The starting design is a nanobody whose CDR2 and CDR3 loops, helped by its framework, sit against a helix and a strand of a bacterial AsnC family transcriptional regulator. All structures and outcomes here are model predictions, untested by experiment.

Target: MAISAYALVRISPNKVKTVVQEARKIPGVKVVHPVTGPYDAIIYLEAADMKELGKVILAEIHGLDGVIDTTTCLVVEYD

Starting nanobody: QVQLQESGGGVVGPGGSLRLACAFSGRIDDNYAMAWFRQTPGEERDFVAAIFWSDGDTSYGDFVEGRFTITRDNAKNTVNLQMNFLKPEDTADYYCAALRWLSSPGSYNYWGQGTQVTVSS

Structure prediction before any mutation:
Amino acid sequence: MAISAYALVRISPNKVKTVVQEARKIPGVKVVHPVTGPYDAIIYLEAADMKELGKVILAEIHGLDGVIDTTTCLVVEYD
Amino acid sequence: QVQLQESGGGVVGPGGSLRLACAFSGRIDDNYAMAWFRQTPGEERDFVAAIFWSDGDTSYGDFVEGRFTITRDNAKNTVNLQMNFLKPEDTADYYCAALRWLSSPGSYNYWGQGTQVTVSS
């Protein structure tokens, strides 16, 4: 059962382009946009389950040089 | 606020063992994972292990190859990393982190100051 989520990412100054480029290479990451506002990038990602989602956030995204913080928002479906 | 303090680092010979501990103050809810990362000067940060607070499930970096075990003690507010069969390649600063992997109001990611592990040949 697939899970969709957005990661809202804060990134160190002068690291935004690099983080965006590297994040696009991560399996499960579908879209990466640098943005204005309180975050520096928004990442749309899909995972097979919650454990895989957690690993992508913790291991892959937080492992990128320049990532300060992430906030993960699960996509919810309403009828 | 969550504060994290690592301990247990030191020097050990190849094949040896160390047990790292991370004491934390404050509340960690189900939206957090407690994690260990490591970093060698001049290199990127490597994911070592995580334990999800909601259910205690664990995840490990590929290089761990079954040698490390992350555990938690909710009553003592600690997370431990048992490191066995240490190799010179495991030499690094090891950092504890409390990472919010699901959103909740008023919560942040927190990092410890690090503890040095040296595996000398």

Residues are numbered sequentially along each chain, not by an antibody scheme. The nanobody's Phe47, Phe52, Leu99 and Trp101 cover the target helix around Met50, Gly54 and Leu58. Its Asp57 forms a salt bridge with target Lys51, and its Ser103 hydrogen-bonds to Thr72 on the target strand. Each variant makes replacements in the working design, the best nanobody so far.

What happens with phenylalanine 52 to serine, aspartate 57 to glutamate and leucine 102 to valine?

Prediction: The variant is a poorer predicted binder, with no reliable placement on the target. Phe52 covers target Gly54 and Leu58, and Leu102 meets Met50 and Leu74, so shrinking both plausibly costs hydrophobic contact. Glu57 keeps the charge that attracts target Lys51 but changes its reach.

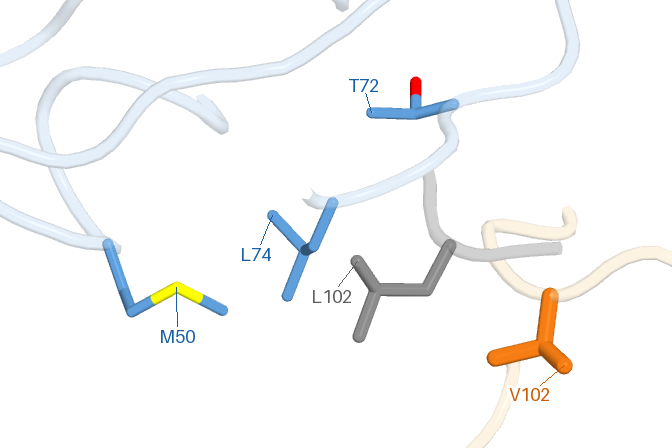
Leucine 102 to valine, overlaid on the earlier pose near target Met50, Thr72 and Leu74, with the old side chain gray, the new one orange and target residues blue. The close-ups each come from a single predicted structure, whose polar contacts are dashed; a bond that most other predictions lack is treated as absent in the text.

How about phenylalanine 52 to tryptophan, leucine 99 to glutamate and serine 103 to arginine?

Prediction: These are expected to hurt, and the docking becomes uncertain. Position 52 gains a larger ring, Glu99 puts charge where leucine touches target Leu58 and His62, and Arg103 replaces a small hydrogen-bond partner of Thr72. Their effects cannot be separated.

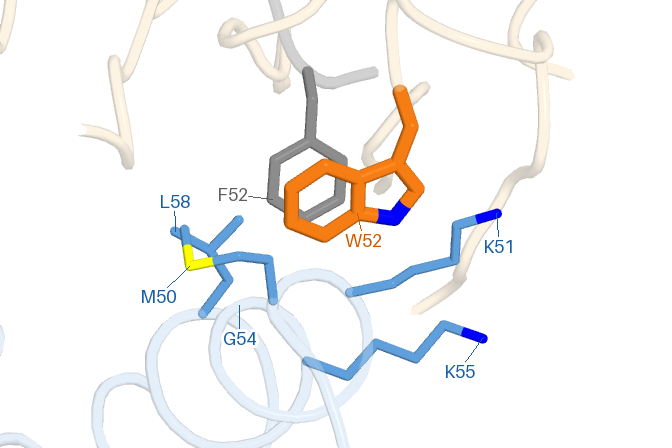
Phenylalanine 52 to tryptophan, beside target Lys51, Gly54 and Leu58.

What about phenylalanine 52 to tryptophan, serine 59 to threonine and asparagine 109 to tryptophan?

Prediction: This is a better predicted binder and becomes the working design. Trp52 keeps target Gly54 and Leu58 and adds Lys51, while Thr59 rests against Lys55, which serine only grazes. Position 109 trades its hydrogen bond with target Asp69 for contact with Leu58 and a bond to the Thr70 backbone. Broader coverage of the helix may explain the gain.

The pose also shifts. Framework Glu44 reaches target Ser12, Lys15 and Gly66, while the nanobody's Arg45 loses its bond to His62, Leu99 loosens from Leu58, and Ser103 gives up backbone pairing with Thr72.

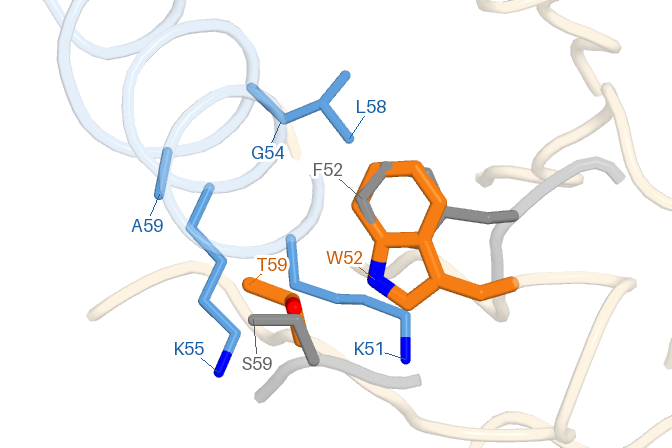
Phenylalanine 52 to tryptophan and serine 59 to threonine, near target Lys51, Gly54, Lys55 and Leu58.

What comes of asparagine 31 to aspartate, glycine 56 to aspartate and tryptophan 101 to phenylalanine?

Prediction: Modelled binding is poorer. Phe101 meets the same target residues as tryptophan (Met50, Leu53, Gly54 and Ile57), and positions 31 and 56 have no lasting target contact before or after. The contacts do not explain the loss.

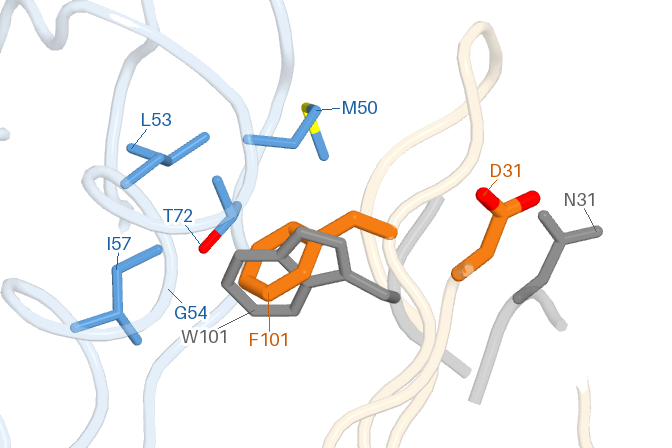
Tryptophan 101 to phenylalanine and asparagine 31 to aspartate, with target Met50, Leu53, Gly54 and Ile57.

How does the design respond to tryptophan 101 to tyrosine and leucine 102 to tyrosine?

Prediction: The pair is expected to hurt greatly, leaving no trustworthy pose. Tyr101 brings a hydroxyl to the nonpolar patch around target Met50 and Ile57, and Tyr102 adds bulk where leucine just brushes Leu74. Either could be a poor fit.

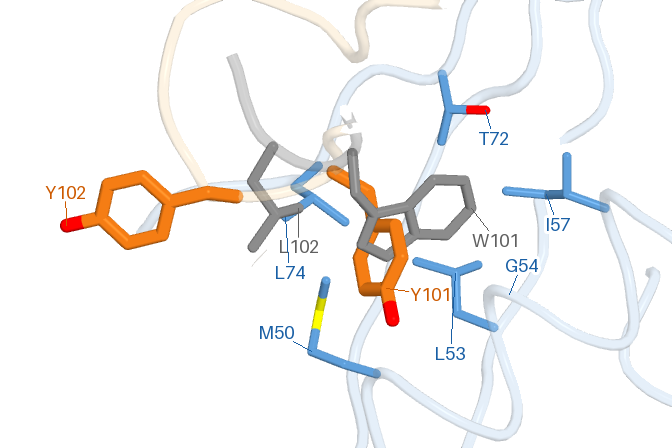
Tyrosine replacing tryptophan 101 and leucine 102, near target Met50, Ile57 and Leu74.

What follows from serine 107 to asparagine and tryptophan 109 to serine?

Prediction: The result is a poorer predicted binder. Ser107 pairs with the backbone of target Thr72, whereas Asn107 holds no steady contact. Ser109 gives up target Leu58 and Thr70 for a hydrogen bond to Asp69. The pose moves, and framework Glu44 leaves target Ser12 and Lys15, undoing much of the earlier shift.

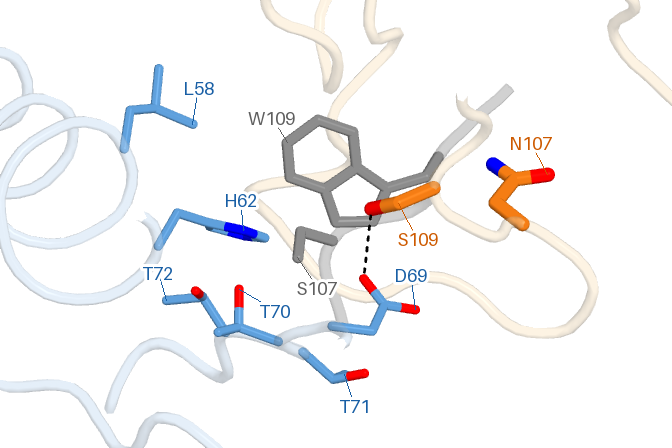
Tryptophan 109 to serine and serine 107 to asparagine, by target Leu58, Asp69, Thr70 and Thr72.

And aspartate 57 to asparagine, threonine 59 to asparagine and leucine 102 to arginine?

Prediction: Predicted binding is far poorer, and the model cannot settle on a complex. Neutral Asn57 cannot keep the salt bridge to target Lys51, Asn59 lacks threonine's methyl beside Lys55, and Arg102 brings charge near Leu74. Each plausibly suits its surroundings less well.

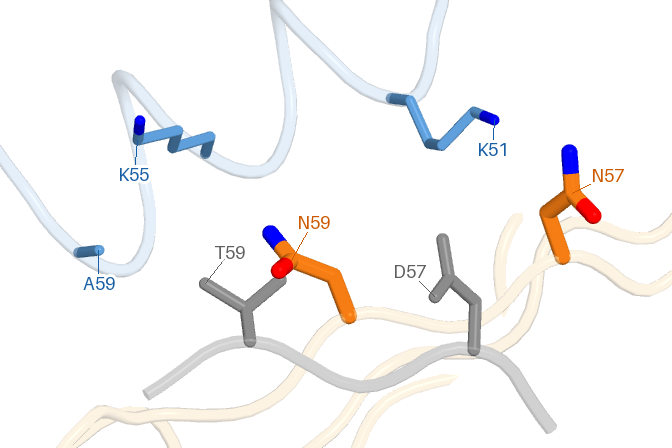
Asparagine replacing threonine 59 and aspartate 57, near target Lys51 and Lys55.

What is the effect of serine 54 to arginine, tryptophan 101 to glutamine and tryptophan 109 to tyrosine?

Prediction: This set should hurt badly, and no dependable pose emerges. Ser54 has no stable target contact to lose. Gln101 removes the ring from the patch at target Met50, a likely cost, and Tyr109 changes the ring that meets Leu58 and bonds to Thr70.

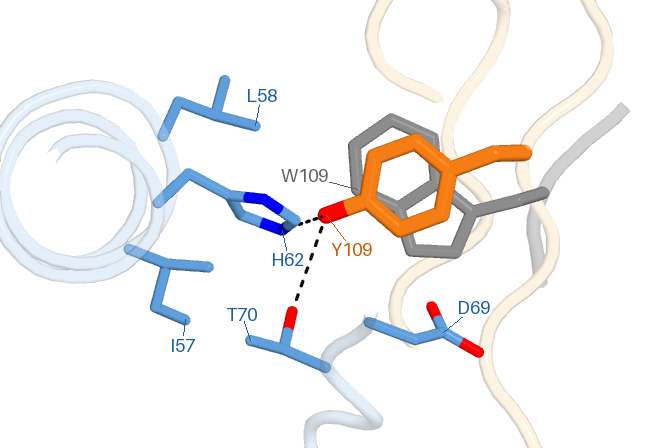
Tryptophan 109 to tyrosine, beside target Leu58, His62 and Thr70.

Where do leucine 99 to isoleucine, tryptophan 101 to phenylalanine and tyrosine 108 to arginine lead?

Prediction: They give a far better predicted binder, the new working design. Phe101 keeps target Met50, Gly54 and Ile57 and exchanges Leu53 for Leu58, while the nanobody's Trp52 gains Met50. Position 99 still only skims target Leu58, and 108 stays without steady contact. The rings may fit the helix better, but Phe101 also appeared in a poorer variant, so it cannot take the credit alone.

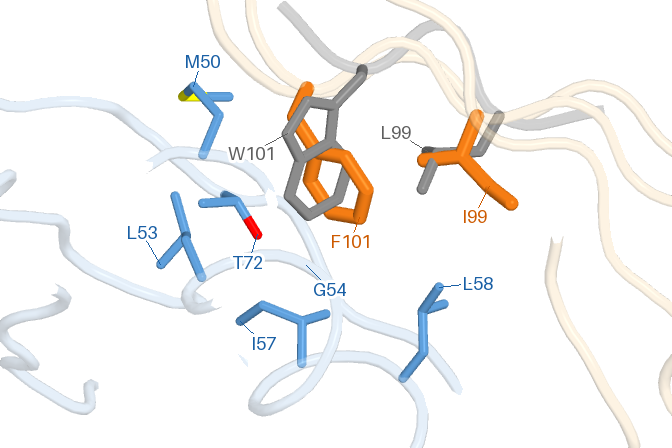
Tryptophan 101 to phenylalanine and leucine 99 to isoleucine, near target Met50, Gly54, Ile57 and Leu58.

What about tryptophan 52 to phenylalanine, isoleucine 99 to tyrosine and serine 107 to glutamine?

Prediction: The variant is a much poorer predicted binder, without a clear docking position. Phe52 offers less surface to target Met50, Lys51 and Gly54, Tyr99 may crowd Leu58, and Gln107 could disrupt the close pairing with Thr72.

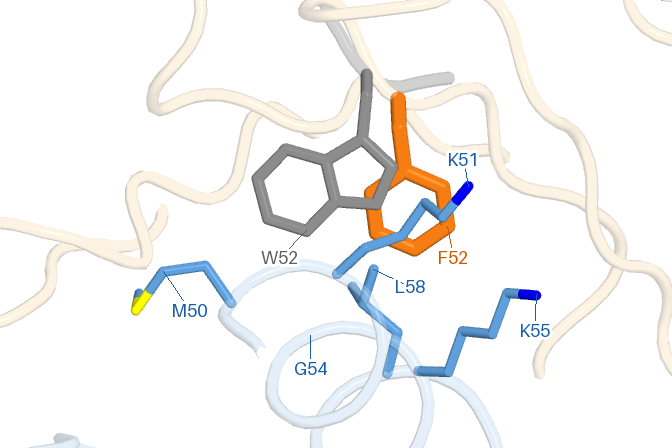
Tryptophan 52 to phenylalanine, beside target Met50, Lys51 and Gly54.

How do alanine 50 to glutamate, aspartate 55 to threonine and proline 105 to alanine fare?

Prediction: They are expected to hurt severely, and the placement becomes unreliable. Glu50 puts charge beside nonpolar target Leu58, and Thr55 cannot form aspartate's salt bridge with Lys51. Pro105 only grazes target Cys73, though losing its rigidity might loosen CDR3.

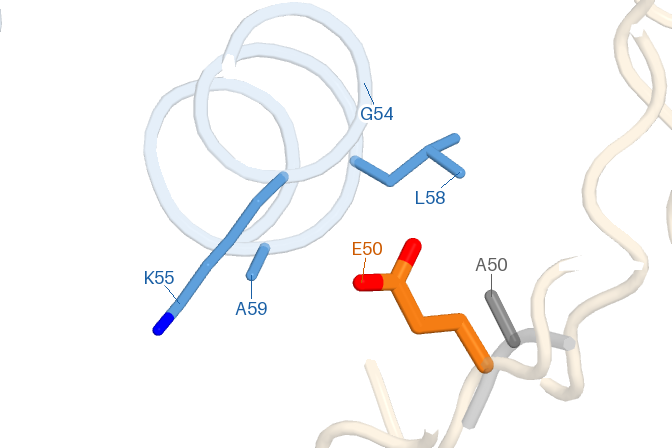
Alanine 50 to glutamate, near target Gly54, Lys55 and Leu58.

What happens with alanine 50 to tyrosine, aspartate 55 to tyrosine and threonine 59 to glutamate?

Prediction: Computed binding is poorer, despite new contacts. Tyr50 lies along target Gly54, Lys55 and Leu58 and bonds to the Lys55 backbone, while Glu59 adds a salt bridge with that lysine. However, Tyr55 touches target Lys51 without aspartate's charge, and framework Phe37 and Glu44 lose target Leu58 and Lys15, respectively. These losses may outweigh the gains.

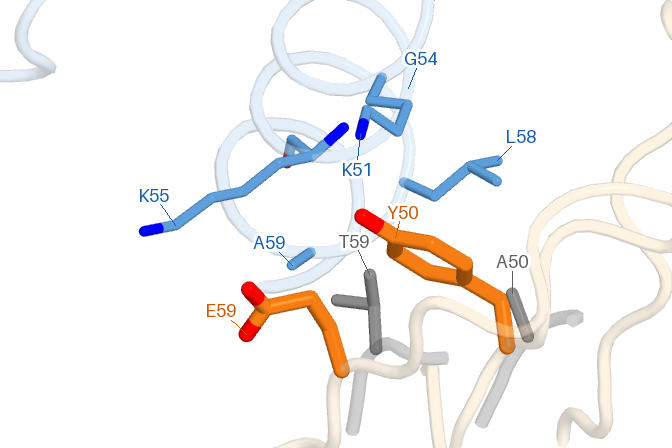
Alanine 50 to tyrosine and threonine 59 to glutamate, by target Gly54, Lys55 and Leu58.

What do phenylalanine 101 to glutamate and serine 107 to leucine do?

Prediction: They make a far poorer predicted binder that the model cannot place with confidence. Glu101 would bury a charge among target Met50, Ile57 and Leu58, and Leu107 lacks the hydroxyl that serine offers Thr72.

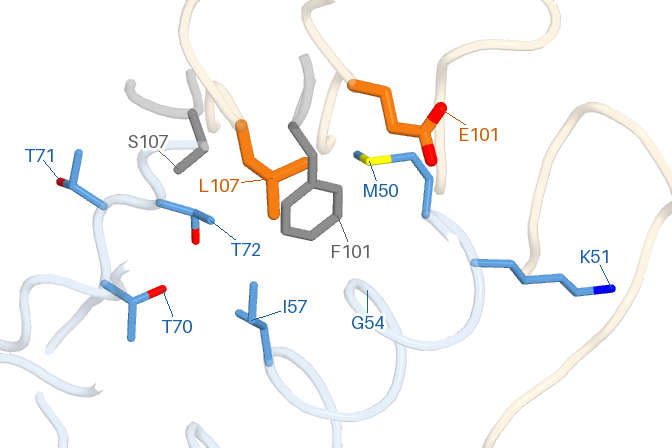
Phenylalanine 101 to glutamate and serine 107 to leucine, near target Met50, Ile57 and Thr72.

How about threonine 59 to isoleucine and leucine 102 to methionine?

Prediction: These are expected to help, and both enter the working design. Ile59 keeps the contact with target Lys55, whose hydrocarbon stem can suit a nonpolar neighbour. Flexible Met102 retains target Leu74 and also reaches Met50. The added hydrophobic contact seems to offset a lost salt bridge between the nanobody's Asp57 and target Lys55.

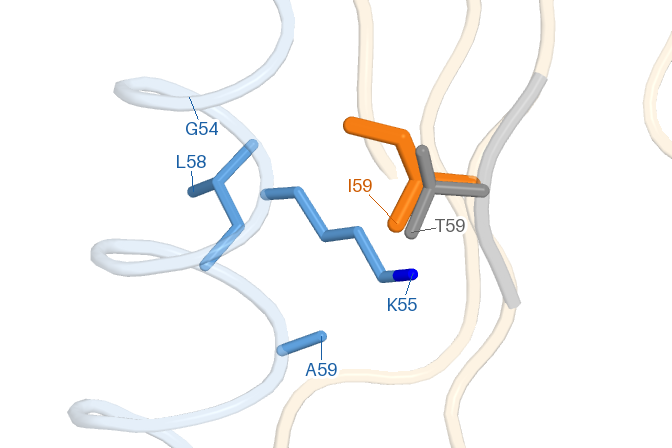
Threonine 59 to isoleucine, beside target Lys55 and Leu58.

What comes of phenylalanine 101 to leucine, glycine 106 to serine and serine 107 to valine?

Prediction: Modelled binding is much poorer. Leu101 holds target Met50 and Gly54 but loses Ile57 and Leu58. Val107 keeps backbone pairing with target Thr72 without serine's side-chain bond, and Ser106, like glycine, only skirts the strand. The nanobody's Trp52 also loses target Met50, and Trp109 its bond to Thr70, suggesting a looser hold on both helix and strand.

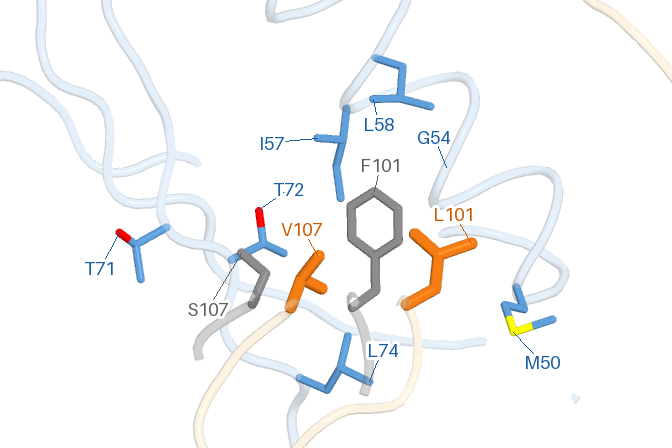
Phenylalanine 101 to leucine and serine 107 to valine, with target Met50, Ile57, Leu58 and Thr72.

What is the effect of alanine 50 to valine and aspartate 55 to glutamate?

Prediction: The pair is expected to hurt heavily, and no credible pose remains. Glu55 keeps the charge but may misalign the salt bridge to target Lys51. Val50 adds branching near target Leu58, though size alone is an unlikely explanation, since the variant with Tyr50 still docks.

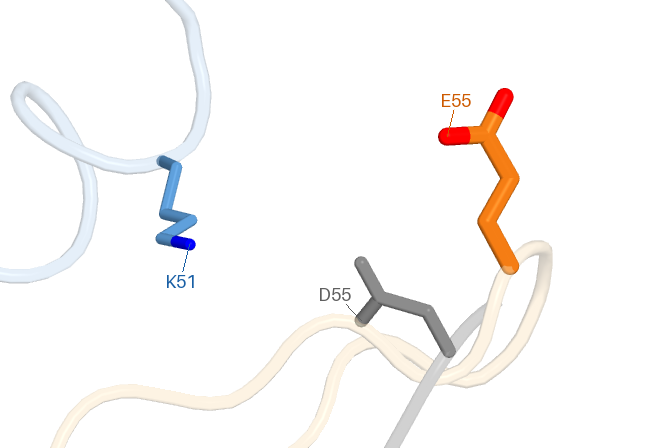
Aspartate 55 to glutamate, beside target Lys51.

And aspartate 57 to leucine, phenylalanine 101 to histidine and serine 107 to glutamine?

Prediction: This is a far poorer predicted binder, with its position on the target unresolved. Leu57 cannot form the salt bridge to target Lys51, His101 brings polarity to the hydrophobic patch, and Gln107 may be too long beside Thr72.

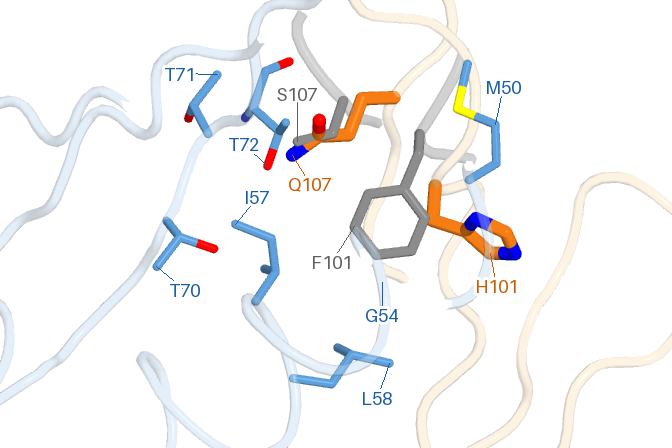
Phenylalanine 101 to histidine and serine 107 to glutamine, near target Met50, Ile57, Leu58 and Thr72.

The best design overall carries Trp52, Ile59, Ile99, Phe101, Met102, Arg108 and Trp109. It is a far better predicted binder than the start, with a confidently modelled interface.

Final nanobody: QVQLQESGGGVVGPGGSLRLACAFSGRIDDNYAMAWFRQTPGEERDFVAAIWWSDGDTIYGDFVEGRFTITRDNAKNTVNLQMNFLKPEDTADYYCAAIRFMSSPGSRWYWGQGTQVTVSS

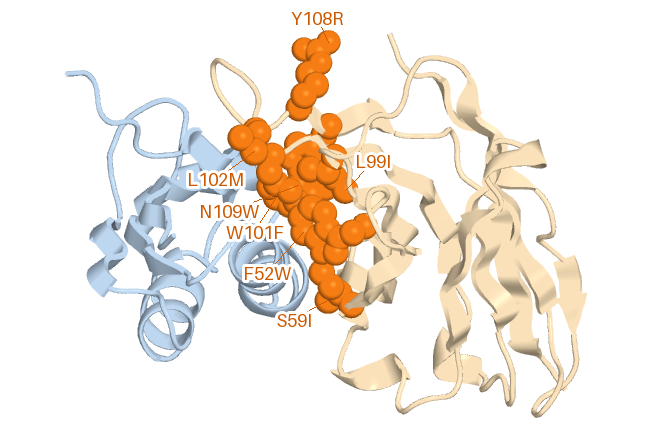
The final complex, with the target pale blue, the nanobody pale orange and side chains that differ from the start as orange spheres.

The predictions favor broad nonpolar coverage of the target helix around Met50, Gly54, Ile57 and Leu58. The nanobody supplies it with aromatic rings at 52, 101 and 109, backed by framework Phe37 and Phe47, with Met102 spanning target Met50 and Leu74 and Ile59 against Lys55. Around that core, they favor short acidic side chains at nanobody positions 55 and 57 for target Lys51, a small serine at 107 to pair with Thr72, and Glu44 reaching Ser12 and Lys15.

Because replacements come in groups, individual preferences remain inferences. Still, the predictions argue against polar or charged residues at nanobody position 101, larger side chains at 50 or 107, and replacing either aspartate facing target Lys51.